# Mutating a minibinder against a UPF0149 family protein

The target was a UPF0149 family protein from Pasteurellaceae.

Target sequence: MSDILSYDELEQKLRHATIPVTAAELHGFLTGLICGGASEQKWPIFMNEFTNNGEAYPTALLKEVSALYHDIQHSLEDIDSFNFQLFLPE

Starting minibinder: MVRFVFEVRDRETDRFAELYEDDDFLYIVIETPDGEIRVRRLPIKKENVLRDPISYNVMKFVLQAVLFALKKRPNPDIDDFDLKEFLRLR

Structure prediction before any mutation:
Amino acid sequence: MSDILSYDELEQKLRHATIPVTAAELHGFLTGLICGGASEQKWPIFMNEFTNNGEAYPTALLKEVSALYHDIQHSLEDIDSFNFQLFLPE
Amino acid sequence: MVRFVFEVRDRETDRFAELYEDDDFLYIVIETPDGEIRVRRLPIKKENVLRDPISYNVMKFVLQAVLFALKKRPNPDIDDFDLKEFLRLR
Repeated sequence: MSDILSYDELEQKLRHATIPVTAAELHGFLTGLICGGASEQKWPIFMNEFTNNGEAYPTALLKEVSALYHDIQHSLEDIDSFNFQLFLPE
Repeated sequence: MVRFVFEVRDRETDRFAELYEDDDFLYIVIETPDGEIRVRRLPIKKENVLRDPISYNVMKFVLQAVLFALKKRPNPDIDDFDLKEFLRLR
């Protein structure tokens, strides 16, 4: 099973890594990369450029963000399920 | 009937991405680098992005990311919604 972080968990990890976006903004950016046709090989590079001044995410965090990316991708592929949602603070 | 929400333009290329919505879907209308107009449909819960200022800001990030991805890949493979059907919804 994929290990999808909660909003608060992701937000805390972004802050600890000094990555200057909210969890909502990161989710939105990943959604936009998918909608804009970013490849599996390129989306982490694009994420680094846009959200972290070109610097890579810590390895453990990247794995968690990759799980989120693929969850978004799957939710967009299955339009009848209505599983896609914006990732927003409660 | 779909309603226009906002537009983002890439300052460097002057290409656009626009957001439209109805009760069930968001529609991202995209000018691709080859000059084609493509539409990506996102299934969304009935919670409306217009009812939440954070959702507006996140959707701005989404559109910025779409344009960013398209700028990096001149001929992207975009899984899209039929443009003729979208034009009938407007």

All structures and binding effects described here, however plausible, were computed rather than measured.

## Helix 1 and the neighboring loops

Variant 1, N57D + A65G, was predicted to bind about as well as the starting design, which remained the reference. Binder position 57, in helix 1, had no steady contact as Asn or Asp. Further along that helix, Ala65 had rested against target Phe29 and Gly32, which Gly65 only grazed. New contacts, including binder Gln64 with target Phe50, may have compensated.

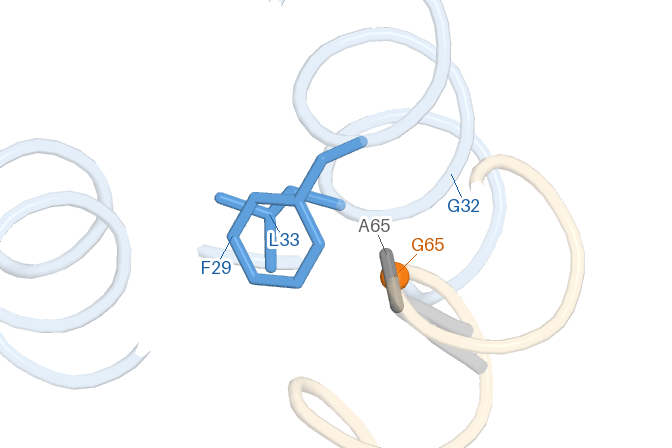
A65G beside target Phe29, Gly32 and Leu33, with the old side chain gray, the new one orange and target residues blue. Throughout, dashed lines are the polar contacts of just the one model drawn; the description keeps to bonds found in a majority of the models.

Variant 2, I44M + L70Y, was predicted to diminish binding sharply. The binder's loop residue Ile44 had brushed target Phe82, Phe84 and Leu86, and its helix residue Leu70 had brushed Gly36. The variant could not be placed reliably. A tyrosine may have been too bulky beside Gly36, but neither mutation was tested alone.

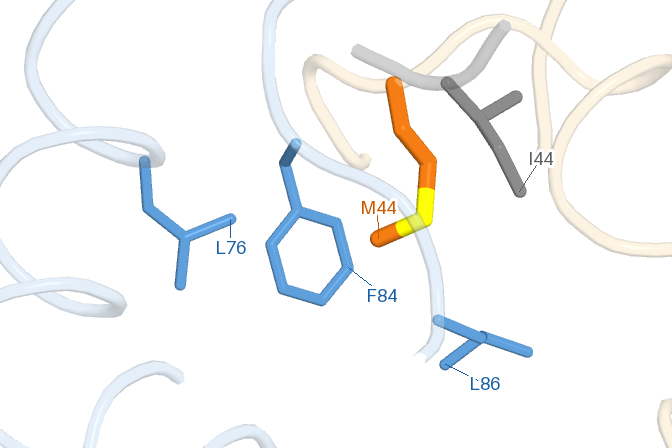
I44M with target Leu76, Phe84 and Leu86.

Variant 3, R40E + L42Y + F68Y, was far inferior by the score. In the reference, binder Arg40 (strand 4) met target Cys35, Leu42 (loop) met Leu76, and Phe68 (helix 1) met Phe46 and Glu49. No dependable complex emerged, so the charge reversal and the two tyrosines could not be judged separately.

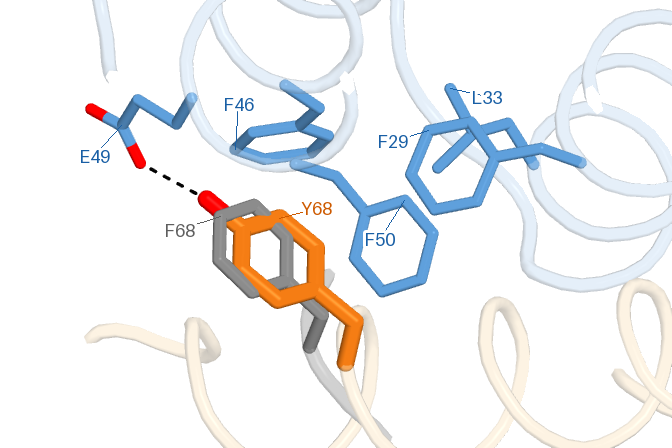
F68Y with target Phe29, Leu33, Phe46, Glu49 and Phe50.

Variant 4, V58M + D77Y, was expected to be a much weaker binder, and its placement was uncertain. Binder Val58 had sat against target Ala24, whereas the loop residue Asp77 had no lasting partner. Methionine was perhaps too long for that close approach between helices.

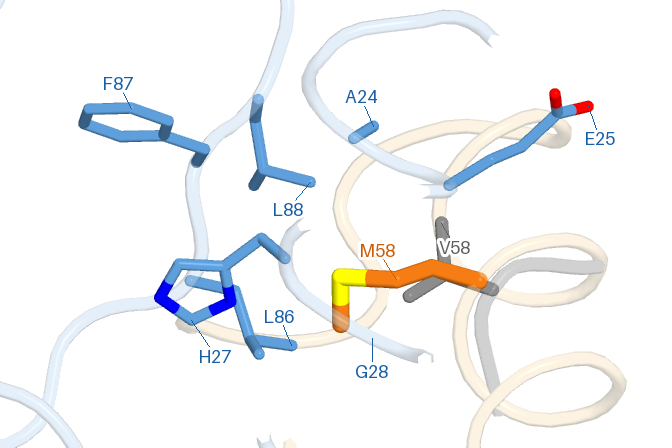
V58M amid target Ala24, Glu25, Gly28 and Leu86.

Variant 5, S55A + A65G + N75E, was predicted to stabilize the complex and became the reference. Binder Ala55, in helix 1, skimmed target Leu86 and Leu88 as serine had, and Glu75, in a loop, newly skimmed Gly37. Gly65 again touched its partners only lightly. Elsewhere, binder Asn57 gained a hydrogen bond to target Glu25, while Pro43 reached Phe84 and Gln64 reached Phe50. Removing a methyl group may have let the helix settle closer, although A65G had brought no net gain alongside N57D.

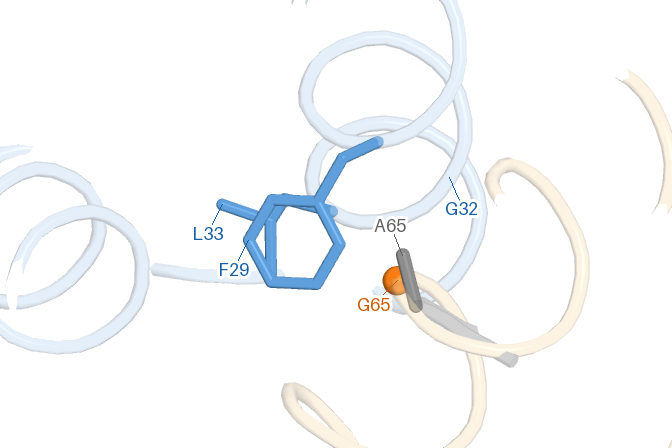
A65G next to target Phe29, Gly32 and Leu33.

## Around the target's Ala24–Cys35 helix

Variant 6, I54E + V62I, was inferior by the score. In the binder's helix, Ile62 kept valine's contacts with target Gly28 and Thr31, but Glu54 gave up isoleucine's contact with Pro89. Trading a hydrophobic contact for an unpaired charge seemed the likelier cause.

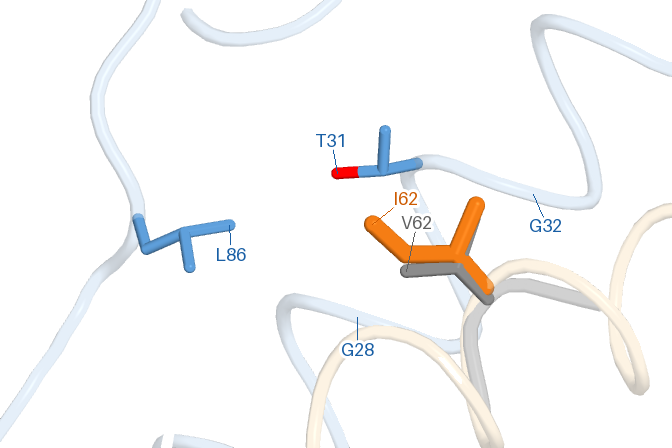
V62I with target Gly28, Thr31, Gly32 and Leu86.

Variant 7, L42W + G65L, was predicted to destabilize the complex severely. Binder Leu42 had lain against target Leu76 and Phe84, and Gly65 had faced Phe29, Gly32 and Leu33. Both replacements added considerable bulk where space was probably limited, and no trustworthy binding arrangement was found.

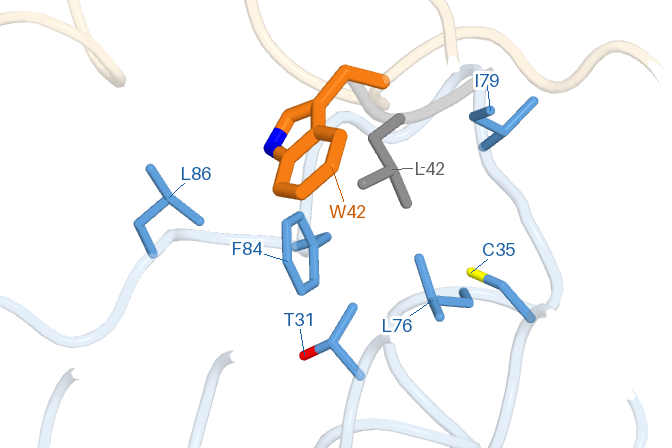
L42W laid onto the reference pose, near target Cys35, Leu76, Ile79 and Phe84.

Variant 8, V58S + V66T, was predicted to boost binding and took over as the reference. Binder Ser58 kept valine's contact with target Ala24 and added a hydrogen bond to its backbone. Thr66, two turns along, likewise added one to the backbone of Gly32 and also touched Cys35. Small target residues leave their backbone accessible, which plausibly suited short hydroxyl side chains, though the two contributions were not separated.

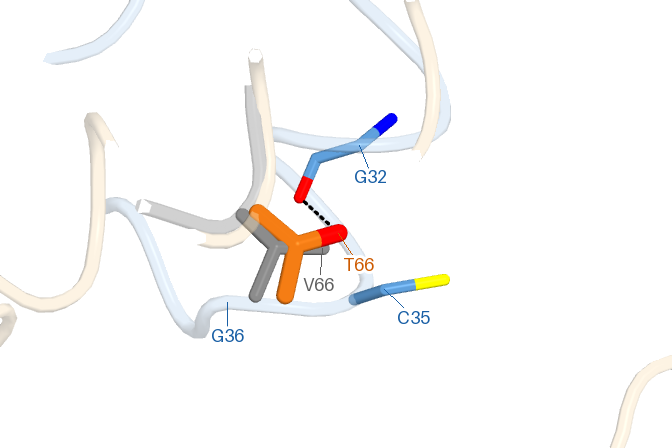
V66T with target Gly32, Cys35 and Gly36.

Variant 9, A55L + N57K, was expected to be a weaker binder. Enlarging binder residue 55 moved its contact from target Leu88 to Leu86, and Lys57 replaced asparagine's hydrogen bond to Glu25 with a salt bridge. The contacts did not clearly explain the decline, though a flexible lysine may gain little from pairing charges near solvent.

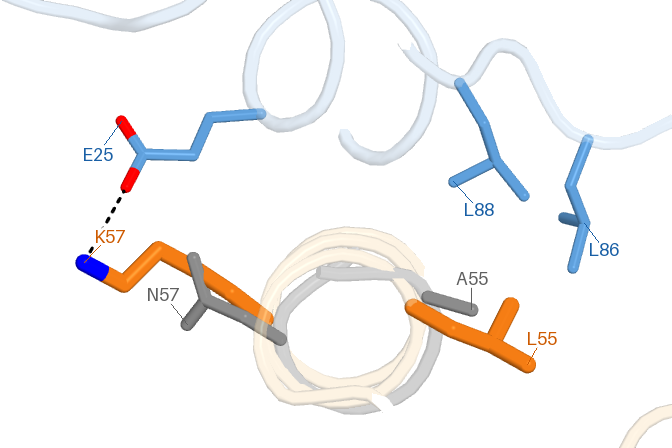
A55L and N57K with target Glu25, Leu86 and Leu88.

Variant 10, I44Y + Q64A + T66R, was predicted to diminish binding greatly. The binder shifted: its Arg66 left target Gly32 and Cys35 for a salt bridge with Glu25, and Tyr44 met Phe50, whereas isoleucine had grazed Phe82. Ala64 lost glutamine's contact with Phe50, and binder Arg40 parted from Cys35. Arginine probably could not fit where threonine had nestled.

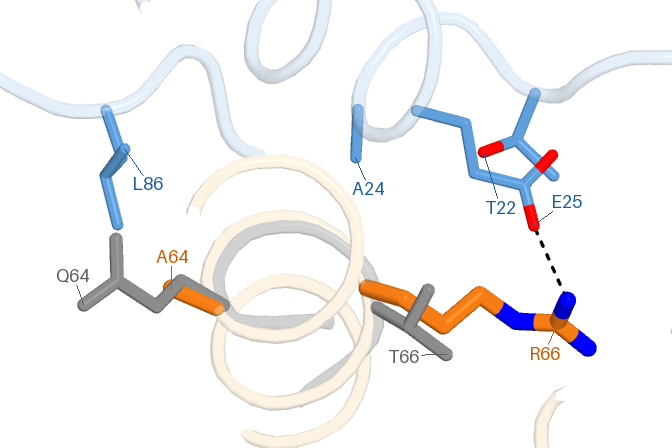
T66R and Q64A with the old binder laid onto the new pose, near target Thr22, Ala24, Glu25 and Leu86.

## The edge facing target Ile79 and Phe82

Variant 11, R41G + L42H, came out far inferior by the score. Binder Gly41, in strand 4, lost arginine's contact with target Ile79, and neighboring Arg40 lost Cys35. His42 engaged Leu76 and Phe84 more than leucine had, but put a polar ring in a greasy site. Glycine may also have loosened the strand.

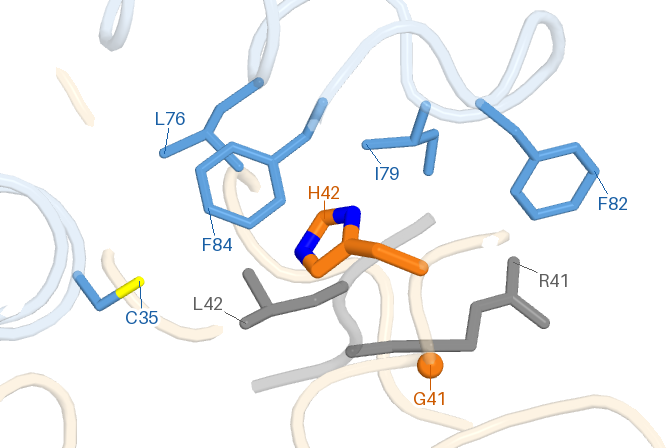
L42H and R41G with target Cys35, Leu76, Ile79, Phe82 and Phe84.

Variant 12, D24E + F25A + S58N, was predicted to destabilize the complex. The binder's loop residues Asp24 and Phe25 had both touched target Phe82, with Phe25 also reaching Ile79, and neither replacement held on. Asn58 stayed against target Ala24 without serine's hydrogen bond, and binder Asn57 lost its bond to Glu25. Losing either the aromatic ring or these bonds could have mattered.

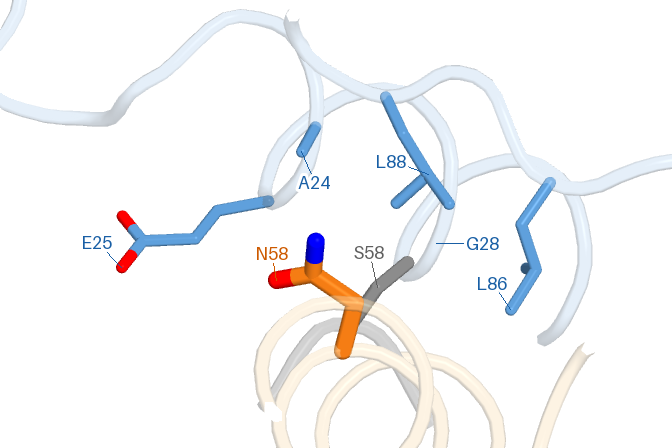
S58N among target Ala24, Glu25, Gly28, Leu86 and Leu88.

## Along helix 1 and its flanks

Variant 13, V62A + E75Q, left predicted binding essentially unchanged and was not adopted. Binder Ala62 still touched target Gly28 but lost valine's Thr31 contact and its backbone hydrogen bond to Gly28. Position 75 had no steady partner before or after. Binder Leu42 now reached Thr31 and Phe84, possibly making up the difference.

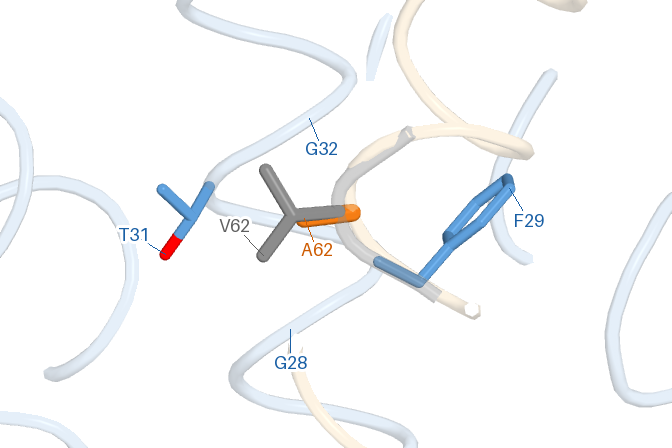
V62A with target Gly28, Phe29, Thr31 and Gly32.

Variant 14, I54F + A69M, was expected to bind more weakly. Binder Phe54 kept target Pro89 but lost Leu88. Met69 extended alanine's contacts with Leu33 and Gly36 to Gly37, Ala38 and Phe46, while binder Thr66 lost Cys35. The longer side chain may have propped the helices apart despite touching more residues.

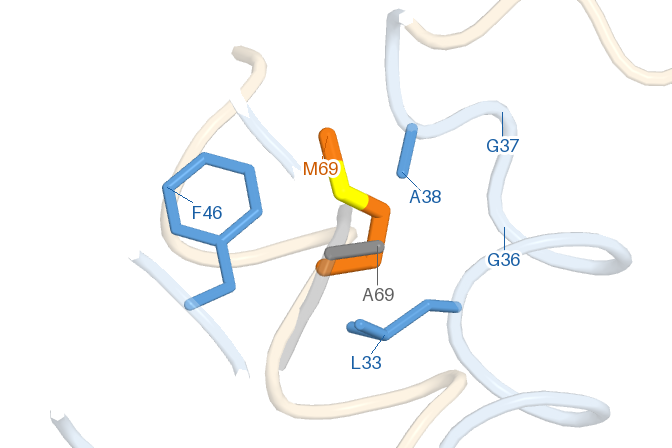
A69M with target Leu33, Gly36, Gly37, Ala38 and Phe46.

Variant 15, R41F + N57K, was predicted to diminish binding. Binder Phe41 preserved arginine's contact with target Ile79, and Lys57 again exchanged a hydrogen bond for a salt bridge to Glu25. Binder Pro43 lost target Phe84. Two declines with N57K cast suspicion on the lysine without isolating it.

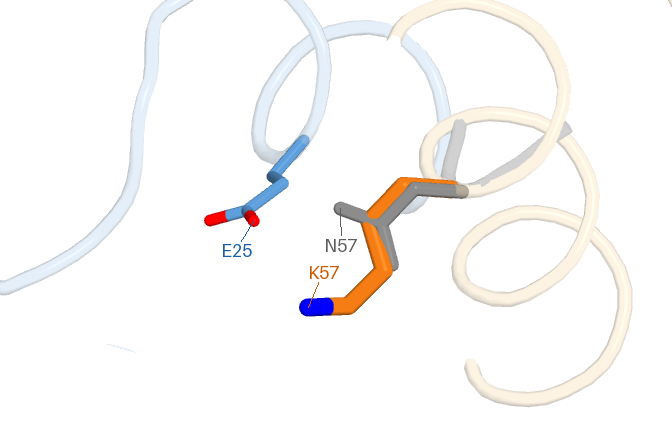
N57K beside target Glu25.

Variant 16, F68Y + P76Y, was level with the reference by the score and was set aside. Binder Tyr68 retained phenylalanine's contacts with target Phe29, Phe46 and Phe50 and hydrogen-bonded to Glu49. Loop position 76 stayed free of steady contacts. Either ring apparently suited this aromatic patch, pointing to R40E or L42Y as the trouble in variant 3.

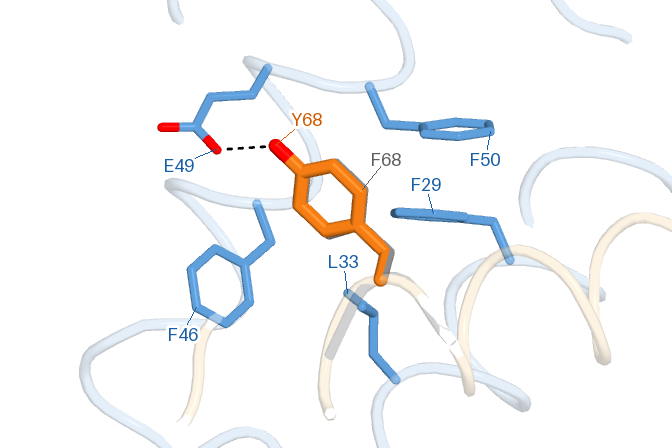
F68Y against target Phe29, Leu33, Phe46, Glu49 and Phe50.

Variant 17, F61K + T66N, was predicted to bind much like the reference, which stayed in place. Binder Lys61 touched target Glu25, Gly28, Phe29 and Phe50 just as phenylalanine had, presumably helped by its long aliphatic stem. Asn66 remained against Gly32 and Cys35 without threonine's side-chain hydrogen bond, suggesting that bond was dispensable.

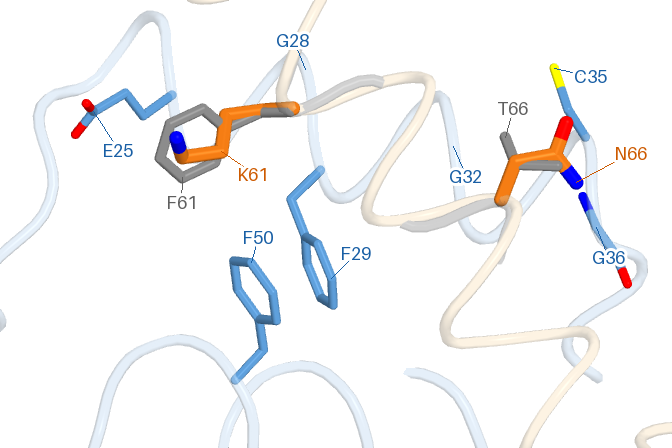
F61K and T66N with target Glu25, Gly28, Phe29, Gly32, Cys35 and Phe50.

## The loop after strand 4

Variant 18, L42M + I44M, was expected to be a stronger binder and became the reference. Binder Leu42 and Ile44 had made only glancing contacts, but both methionines settled against target Phe84. Binder Arg41 traded its side-on contact with Ile79 for a hydrogen bond to that residue's backbone and a salt bridge with Asp80. Flexible, unbranched side chains plausibly fitted this target loop better. The result also made L70Y the likelier culprit in variant 2. Binder Asp24 lost target Phe82 and Phe25 lost Ile79, as in several inferior variants, so those contacts appeared nonessential.

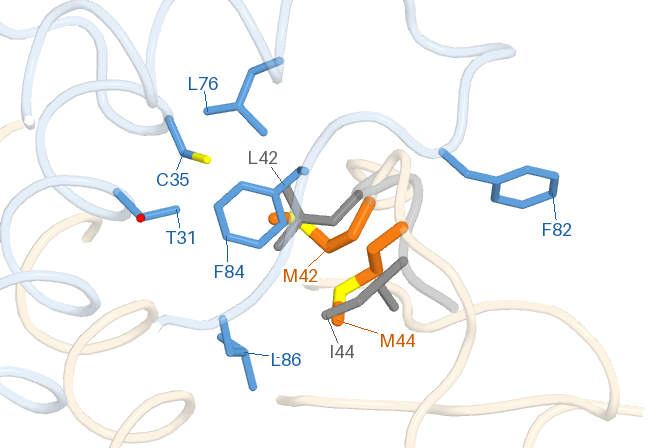
L42M and I44M with target Thr31, Cys35, Leu76, Phe82, Phe84 and Leu86.

## What the target favors

The best design was variant 18, carrying L42M + I44M + S55A + V58S + A65G + V66T + N75E. It was far superior to the start by the score, with a confidently predicted interface.

Final minibinder: MVRFVFEVRDRETDRFAELYEDDDFLYIVIETPDGEIRVRRMPMKKENVLRDPIAYNSMKFVLQGTLFALKKRPEPDIDDFDLKEFLRLR

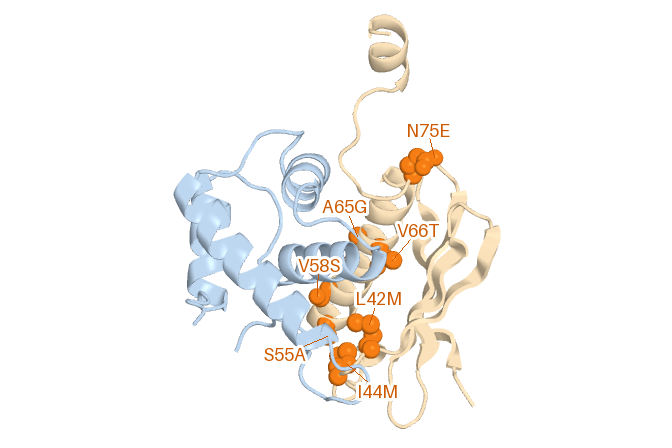
The final complex, with the target pale blue, the binder pale orange and side chains that differ from the start as orange spheres.

The predictions favored a binder helix with small side chains facing target Ala24, Gly28, Gly32 and Gly36: serine at 58, valine or alanine at 62, glycine at 65, threonine or asparagine at 66, and alanine at 69. Around this strip, they favored an aromatic ring at 68 for target Phe29, Phe46 and Phe50, Asn57 and Lys72 for Glu25 and Glu49, and Ile54 and Ala55 for Pro89 and Leu88. At the second patch, they favored methionines at binder 42 and 44 against target Phe84, with Arg40 on Cys35 and Arg41 paired with Asp80.

Since mutations always came in groups, the cautions are inferences. The predictions argued against bulky residues at binder 58, 65, 66, 69 and 70, rings at 42, glutamate at 54 and lysine at 57. An extra salt bridge or a wider set of contacts did not by itself signal stronger predicted binding.